The target was a DUF4352 domain-containing protein from Actinomycetes. Its binding site consisted mostly of loops, with small contributions from strands and a helix. The designs were variants of an 82-residue minibinder. All structures and binding effects described here were computed, and however plausible, they remain predictions.

Target sequence: MSAAASAPDAPVVYADGVTLQITDVSYATETSQGPGTATGREFARLTVELTNGSSQPIDVSTSVVTVLDAEGNRLTPVYTPESGARDFSGTVDPRQTTTAVYAVAAPTDHSAPLTIVVDFDALHTSAVFRGALT

Starting binder sequence: HSKVYIFEFGDIELEISEDEVIVKYKGEVIGIFIRYEDKLILYDEEGEPLLPILMEDLIKNRSLKEIAEKIIRKVRKFYFGR

The predicted pose of the binder on its target:
Amino acid sequence: MSAAASAPDAPVVYADGVTLQITDVSYATETSQGPGTATGREFARLTVELTNGSSQPIDVSTSVVTVLDAEGNRLTPVYTPESGARDFSGTVDPRQTTTAVYAVAAPTDHSAPLTIVVDFDALHTSAVFRGALT
Amino acid sequence: HSKVYIFEFGDIELEISEDEVIVKYKGEVIGIFIRYEDKLILYDEEGEPLLPILMEDLIKNRSLKEIAEKIIRKVRKFYFGR
Repeated sequence: MSAAASAPDAPVVYADGVTLQITDVSYATETSQGPGTATGREFARLTVELTNGSSQPIDVSTSVVTVLDAEGNRLTPVYTPESGARDFSGTVDPRQTTTAVYAVAAPTDHSAPLTIVVDFDALHTSAVFRGALT
Repeated sequence: HSKVYIFEFGDIELEISEDEVIVKYKGEVIGIFIRYEDKLILYDEEGEPLLPILMEDLIKNRSLKEIAEKIIRKVRKFYFGR
């Protein structure tokens, strides 16, 4: 079972007060070289904010983010330093907020809807954001 | 000379060495983690990146077993949704 946002820029809100929100989307071009990189490829950078409104600490160090294009194909992650990608890490104490940056190869059509699935820990269902990123 | 540590989690096996972690499912290699900068990056057989893990998240663990357990949680979620 998943928790879905009402719009791609709307928060996902869990019953325990935890919230996730996509707070920024930008595009850039890969410049680094290394295994699995593609110099010159456009990538999308997503900033995801998690606020721990619950009373318990949340270990987000095993988070997984998957971005699917309109056909359901996974967009390849971009993890080079210039992408700014930095997964959720560590533990988020009650009332604290943390951010992560995820970068993926840009869809061919920026207006096509994407599905963004954020699995931030073992105790919460997947957070799902659907729609075109502006 | 170099050490390899093997951890089994049901049908998934992790072979952990100094600079890589080999992921096997039912005896077949399905991916290899290789260090890149501050991350351990999982690649498929074709060299496509699949999943990062921040090295700082692994370093916090005191034992190799705890490191393997953290890796397997990400691997299970990524490949099997669990």

In the starting model, the binder's strands and nearby loops lay against target Tyr79 and its neighbors, while its first helix reached target Arg86, Ser89 and Gly90. Its second helix ran along target Ser61 to Val64, where binder Lys70, Lys74 and Lys77 formed salt bridges with target Asp59, Asp87 and Asp119, respectively. Each mutant was made from the best design so far, called the baseline, and compared with it.

L51F caused a large predicted loss. Binder Leu51, in a strand, had rested against target Val64, but the phenylalanine mutant could not be placed on the target with confidence. The ring may have been too bulky for a space suited to leucine, though there were no reliable new contacts to confirm this.

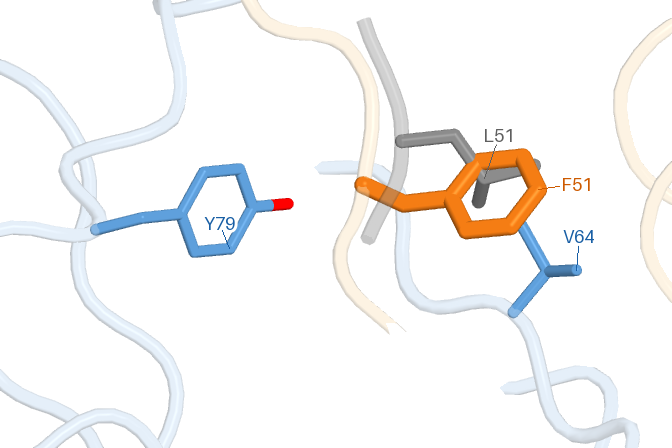
L51F is shown with target Val64 and Tyr79, with the old side chain in gray, the new one in orange and target residues in blue. In every panel, a dashed line is a polar contact in that particular model; the description keeps to bonds found in a majority of the models.

With E37I, predicted affinity was higher. Glutamate and isoleucine at this binder loop position both lay against target Pro81, and a hydrocarbon side chain plausibly suited the proline ring better than a charged one. Binder Tyr36 also moved from target Tyr79 and Thr80 to Pro35, and binder Tyr43 lost its hydrogen bond to the Pro35 backbone. Binder Pro52 gained contact with target Tyr79, and binder Asp57 a hydrogen bond to target Ser89, so the benefit may have been spread out. This mutant became the baseline.

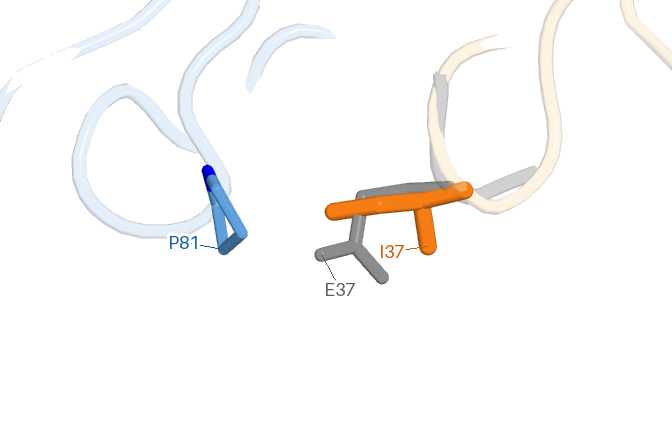
E37I is shown beside target Pro81.

P52S was predicted to bind better. Binder Pro52, in a strand, had packed against target Tyr79 and Asp87. Serine stayed against Tyr79, hydrogen-bonded to it through the binder backbone, and also hydrogen-bonded to Asp87. Proline has neither a backbone NH nor a hydroxyl, so the gain probably came from supplying these polar groups in a small residue. Although binder Ile37 lost contact with target Pro81, P52S joined E37I in the baseline.

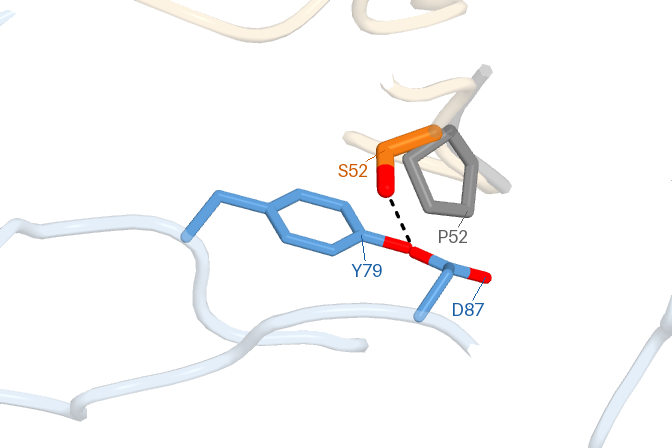
P52S is shown with target Tyr79 and Asp87.

Predicted binding was far weaker with L50D. Binder Leu50, on the same strand, had only grazed target Arg74, Pro77 and Tyr79, yet aspartate left the complex without a reliable binding orientation. The loss of such light contacts hardly explained this. Aspartate is poorly suited to strands and may have disturbed the binder's local backbone.

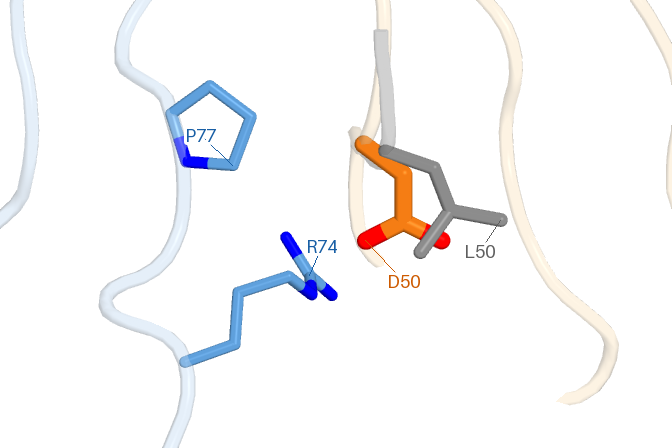
L50D is overlaid on the earlier design's pose, beside target Arg74 and Pro77.

For S52F, the predicted effect was strongly negative. Phenylalanine gave up binder Ser52's hydrogen bonds to target Tyr79 and Asp87 and lay against Ala85, Arg86 and Asp87 instead. Binder Tyr36 and Pro49 also lost contact with target Pro81 and Pro77, respectively. The large ring apparently displaced its surroundings, and the new packing did not seem to replace the polar contacts.

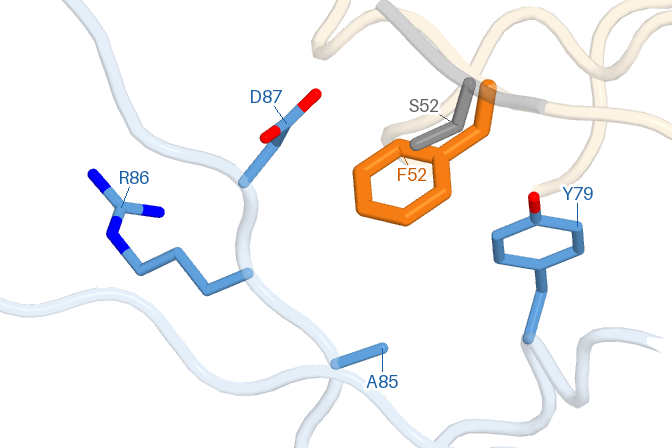
S52F is shown with target Tyr79, Ala85, Arg86 and Asp87.

N61L gave a predicted gain. Neither asparagine nor leucine at this binder loop position touched the target consistently. Elsewhere, binder Lys77 exchanged its salt bridge with target Asp119 for a hydrogen bond to the target Thr62 backbone. The contacts offered no clear explanation, although an indirect effect on the neighboring helices was possible. The baseline now carried E37I+P52S+N61L.

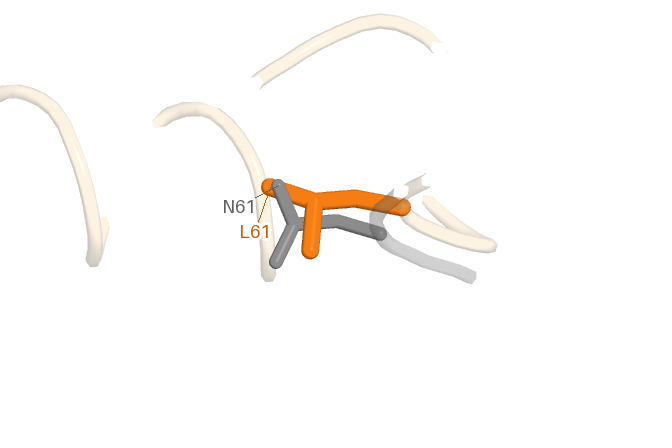
N61L is shown with no target residue close enough to be drawn.

K74R was predicted to bind much worse. From the second helix, binder Lys74 had packed against target Thr62 and Val64, hydrogen-bonded to the Ser63 backbone and formed a salt bridge with Asp87. Arginine kept all of this and added hydrogen bonds to the target Ser61 and Thr62 backbones, while binder Lys77 lost its bond to Thr62. The added contacts did not account for the result. Perhaps the broad guanidinium group strained a site that fitted lysine's compact amine.

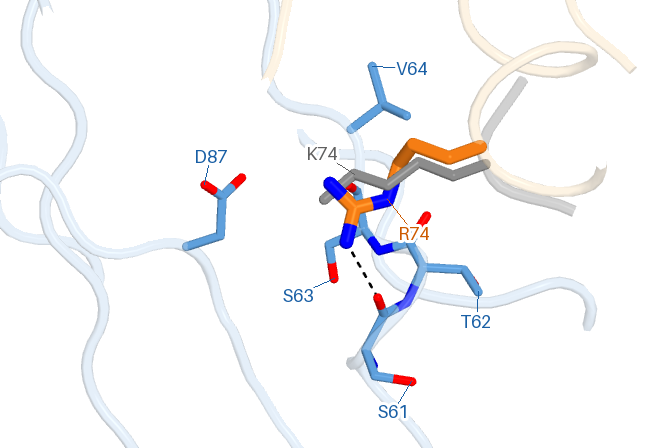
K74R is shown with target Ser61, Thr62, Ser63, Val64 and Asp87.

K39H lowered predicted affinity. Binder Lys39, in a strand, had lain along target Tyr79 and hydrogen-bonded to the backbone of Ala85. Histidine kept the hydrogen bond but lost the Tyr79 contact, suggesting that lysine's long, flexible chain was needed to do both. A new contact between binder Arg82 and target Ala122 did not make up the difference.

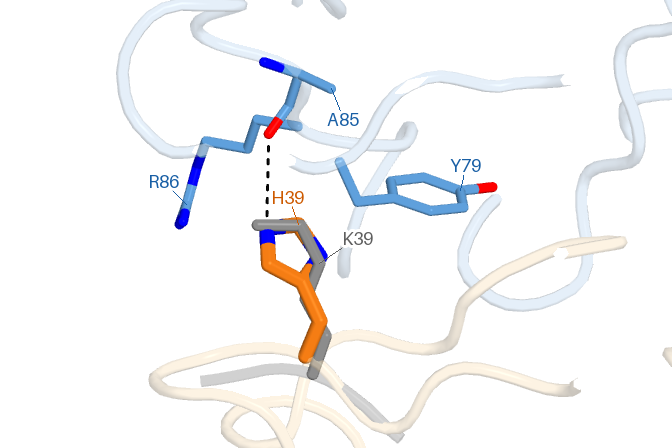
K39H is shown with target Tyr79, Ala85 and Arg86.

L50E left predicted binding about the same. In place of leucine's glancing contacts, glutamate formed a salt bridge and a backbone hydrogen bond with target Arg74, while binder Pro49 shifted from target Pro77 to Pro35. The cost of taking charged groups out of water may have offset the new bonds. Since glutamate was tolerated, negative charge alone could not explain the result with aspartate. The baseline kept Leu50.

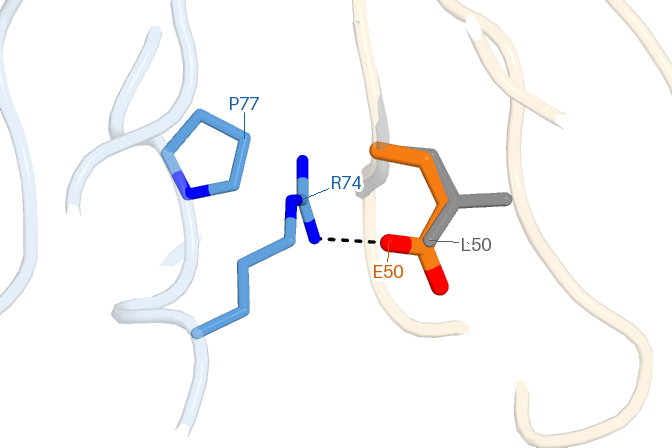
L50E is shown with target Arg74 and Pro77.

The predicted effect of D57T was roughly neutral. Binder Asp57, in the first helix, had packed against target Ser61 and Ser89 and hydrogen-bonded to Ser89 and the Gly90 backbone. Threonine merely brushed the two serines, while binder Lys77 returned from target Thr62 to its salt bridge with Asp119. Either the aspartate's bonds contributed little or that shift compensated for them. The mutation was not carried forward.

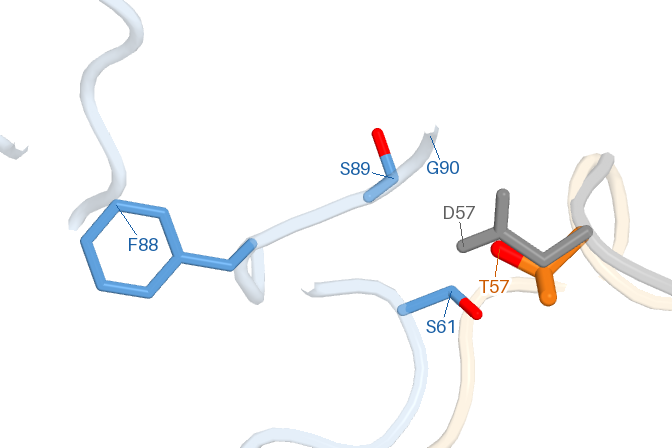
D57T is shown with target Ser61, Phe88, Ser89 and Gly90.

With L54F, predicted binding was weaker. Binder Leu54, in a strand, had rested on target Arg86, and phenylalanine extended that contact to Asp87 and Ser89. However, binder Glu56 lost both its salt bridge with Arg86 and its hydrogen bond to Ser89. The ring seemed to gain its packing at the expense of its neighbor's polar interactions.

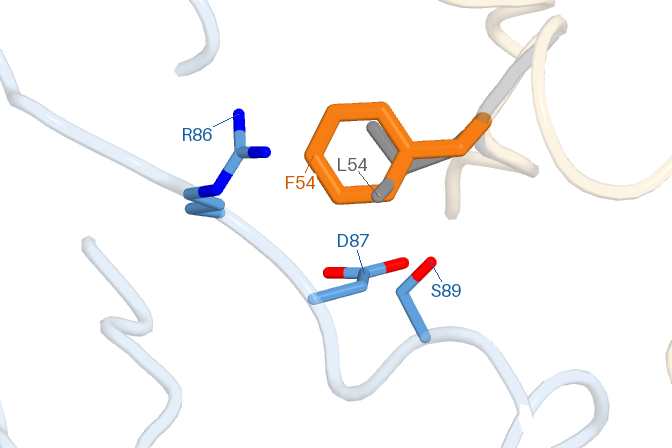
L54F is shown with target Arg86, Asp87 and Ser89.

L54W produced a predicted loss. Tryptophan also spread from target Arg86 onto Asp87 and Ser89, and it added a hydrogen bond to the Asp87 backbone. Binder Glu56 again lost its salt bridge with Arg86, and binder Tyr36 came away from target Pro81. The broken salt bridge was common to both aromatic mutants, suggesting that leucine was favored because it left room for that pair.

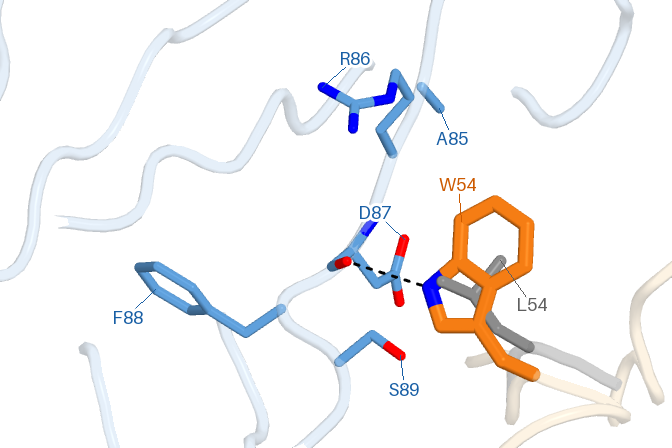
L54W is shown with the target segment from Ala85 to Ser89.

P49F made little difference to predicted affinity. Binder Pro49, in a loop, had lain against target Thr76, Pro77 and Tyr79. Phenylalanine covered target Gly36, Thr37 and Pro77 through Thr80, and binder Tyr43 and Gly47 also engaged target Gly36. Meanwhile, binder Tyr36 lost target Pro81 and binder Lys39 lost target Tyr79. The gains and losses apparently balanced, and Pro49 was retained.

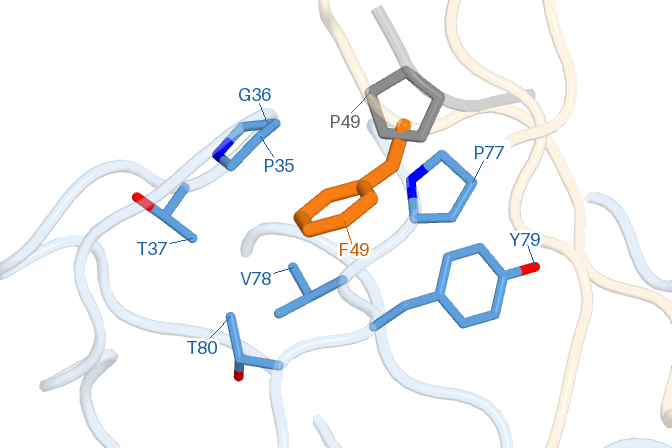
P49F is shown with target Pro35 to Thr37 and Pro77 to Thr80.

The predicted effect of P49R was negative. Arginine kept the proline's contacts with target Pro77 and Tyr79, reached Gly36, and hydrogen-bonded to the Gly36 and Pro77 backbones. Binder Tyr36 and Lys39 lost the same contacts as with phenylalanine, but this side chain also brought a positive charge close to target Arg41. That repulsion plausibly explained why the two large residues fared differently.

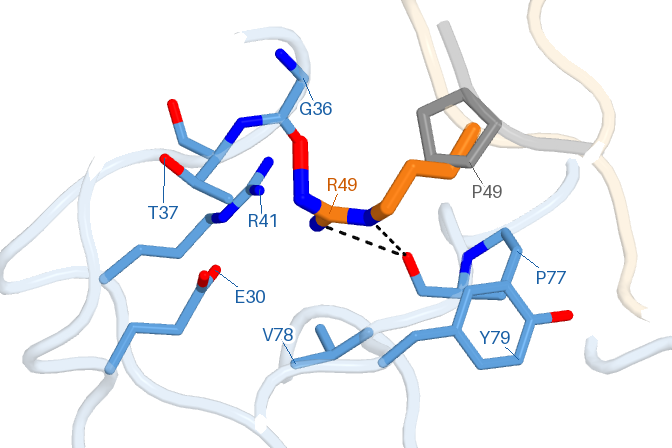
P49R is shown with nearby target residues, including Gly36, Arg41, Pro77 and Tyr79.

K60L was predicted to bind about as well as the baseline. Binder Lys60, in the first helix, had only skimmed target Gly90, and leucine made no lasting contact. This peripheral position appeared to contribute little with either side chain, and the lysine stayed.

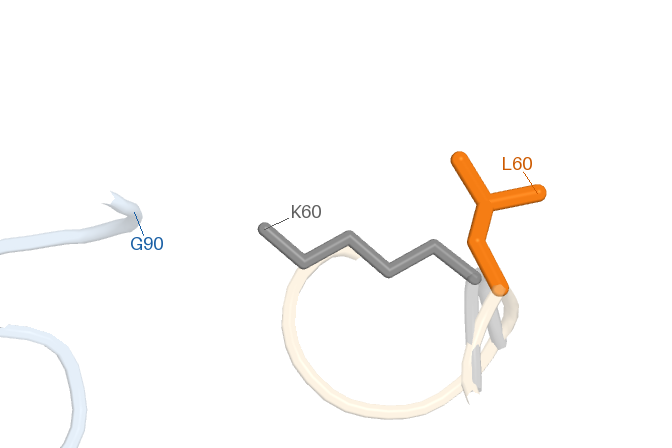
K60L is shown near target Gly90.

With L50A, there was no clear predicted gain or loss. Alanine remained at the fringe of target Pro77 and Tyr79 but lacked leucine's faint contact with Arg74. Binder Pro49 moved from target Pro77 to Pro35, and binder Phe78 came off target Val64. That most of the side chain could be removed suggested that Leu50 supplied little useful packing. The baseline was unchanged.

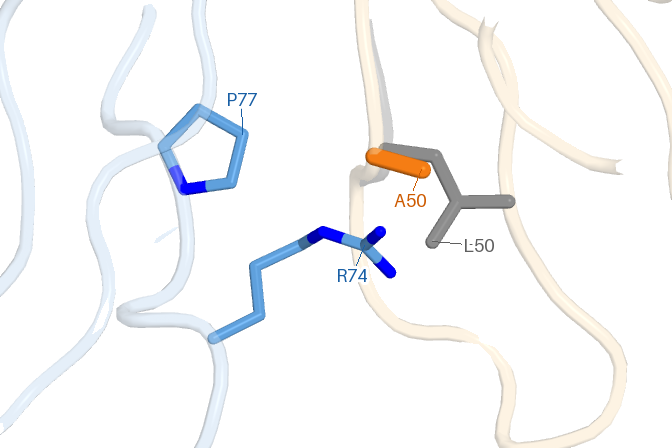
L50A is shown with target Arg74 and Pro77.

Predicted affinity stayed about level with F78W. Like phenylalanine, tryptophan at this position in the binder's second helix packed against target Val64, and it added a backbone hydrogen bond to target Arg74. Binder Pro49 and Lys70 lost packing with target Pro77 and Thr62, respectively, which may have canceled any benefit. Either ring seemed acceptable, and Phe78 was kept.

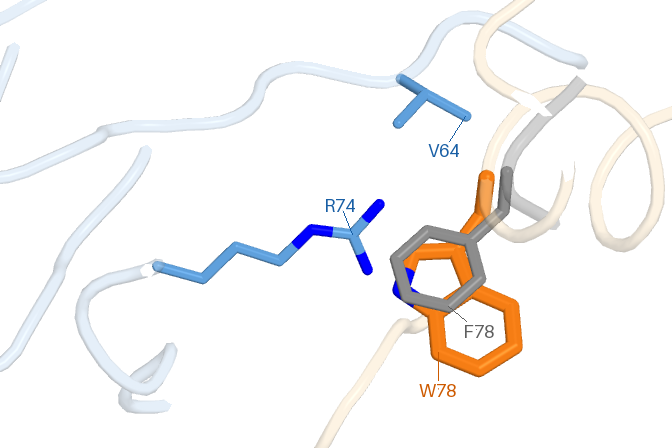
F78W is shown with target Val64 and Arg74.

L50M had no appreciable predicted effect. Methionine lightly touched target Pro77 and Tyr79, as leucine had, but no longer Arg74, and the rest of the interface was unchanged. A more flexible hydrophobic chain apparently found nothing further to grip, and it was not adopted.

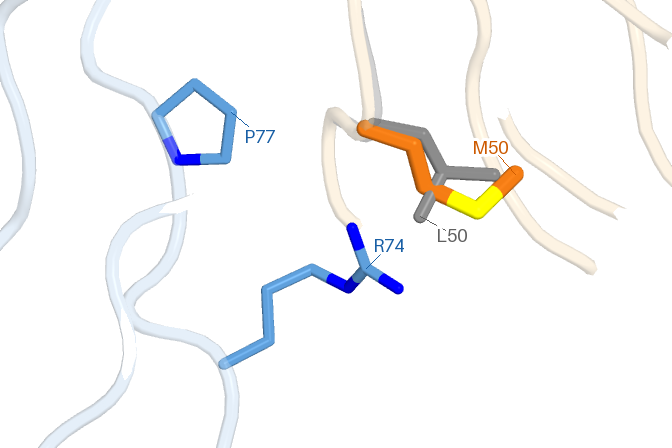
L50M is shown with target Arg74 and Pro77.

For L50I, predicted binding was essentially unchanged. Isoleucine reproduced leucine's marginal contacts with target Arg74, Pro77 and Tyr79, while binder Lys70 lost its packing and Lys77 its backbone hydrogen bond at target Thr62. Isoleucine's preference for strands brought no evident advantage, leaving aspartate as the only harmful substitution tried here. Leu50 remained.

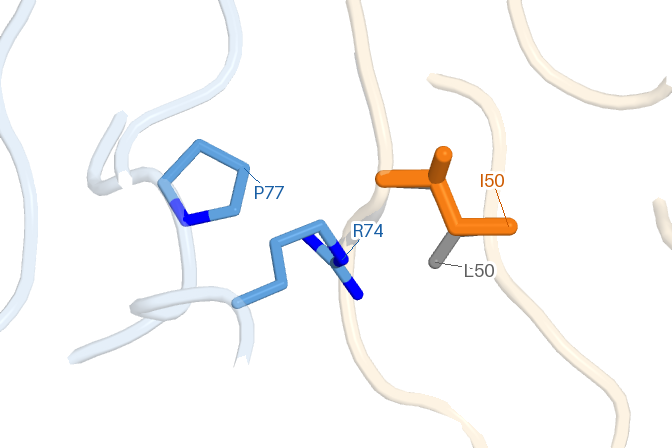
L50I is shown with target Arg74 and Pro77.

The best design overall was E37I+P52S+N61L. It was predicted to bind far better than the starting design, and its interface was modelled with confidence.

Final binder sequence: HSKVYIFEFGDIELEISEDEVIVKYKGEVIGIFIRYIDKLILYDEEGEPLLSILMEDLIKLRSLKEIAEKIIRKVRKFYFGR

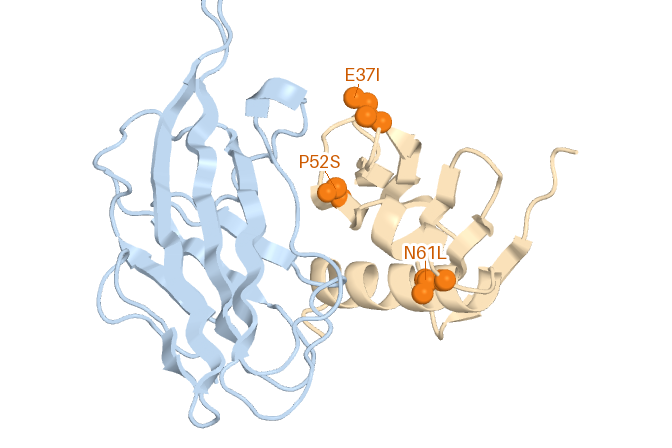
The whole final complex is shown with the target in pale blue, the binder in pale orange and the side chains that differ from the start as orange spheres.

Taken together, the predictions favored a binder that met target Tyr79 and Asp87 with a small hydrogen-bonding residue, serine, at position 52. Binder Lys39, Ile41 and Pro49 packed around Tyr79, and lysine's reach at 39 was preferred to histidine. Target Arg86 was best served by leucine at binder position 54 with Glu56 free to form its salt bridge. Along target Thr62 to Val64, the predictions favored lysine at binder position 74, which also paired with target Asp87, and accepted either phenylalanine or tryptophan at 78. Binder Lys70, Arg73 and Lys77 lined the same stretch but were not varied. Hydrophobic residues were preferred at binder loop positions 37 and 61, although neither held a steady target contact in the final model, while positions 50, 57 and 60 tolerated some change without benefit.

The predictions disfavored aromatic rings at binder positions 51, 52 and 54, arginine at 74, aspartate at 50, and a positive charge at 49 near target Arg41. Larger side chains often added contacts without improving predicted binding, so the favored residues were generally those that fitted while leaving their neighbors' interactions intact.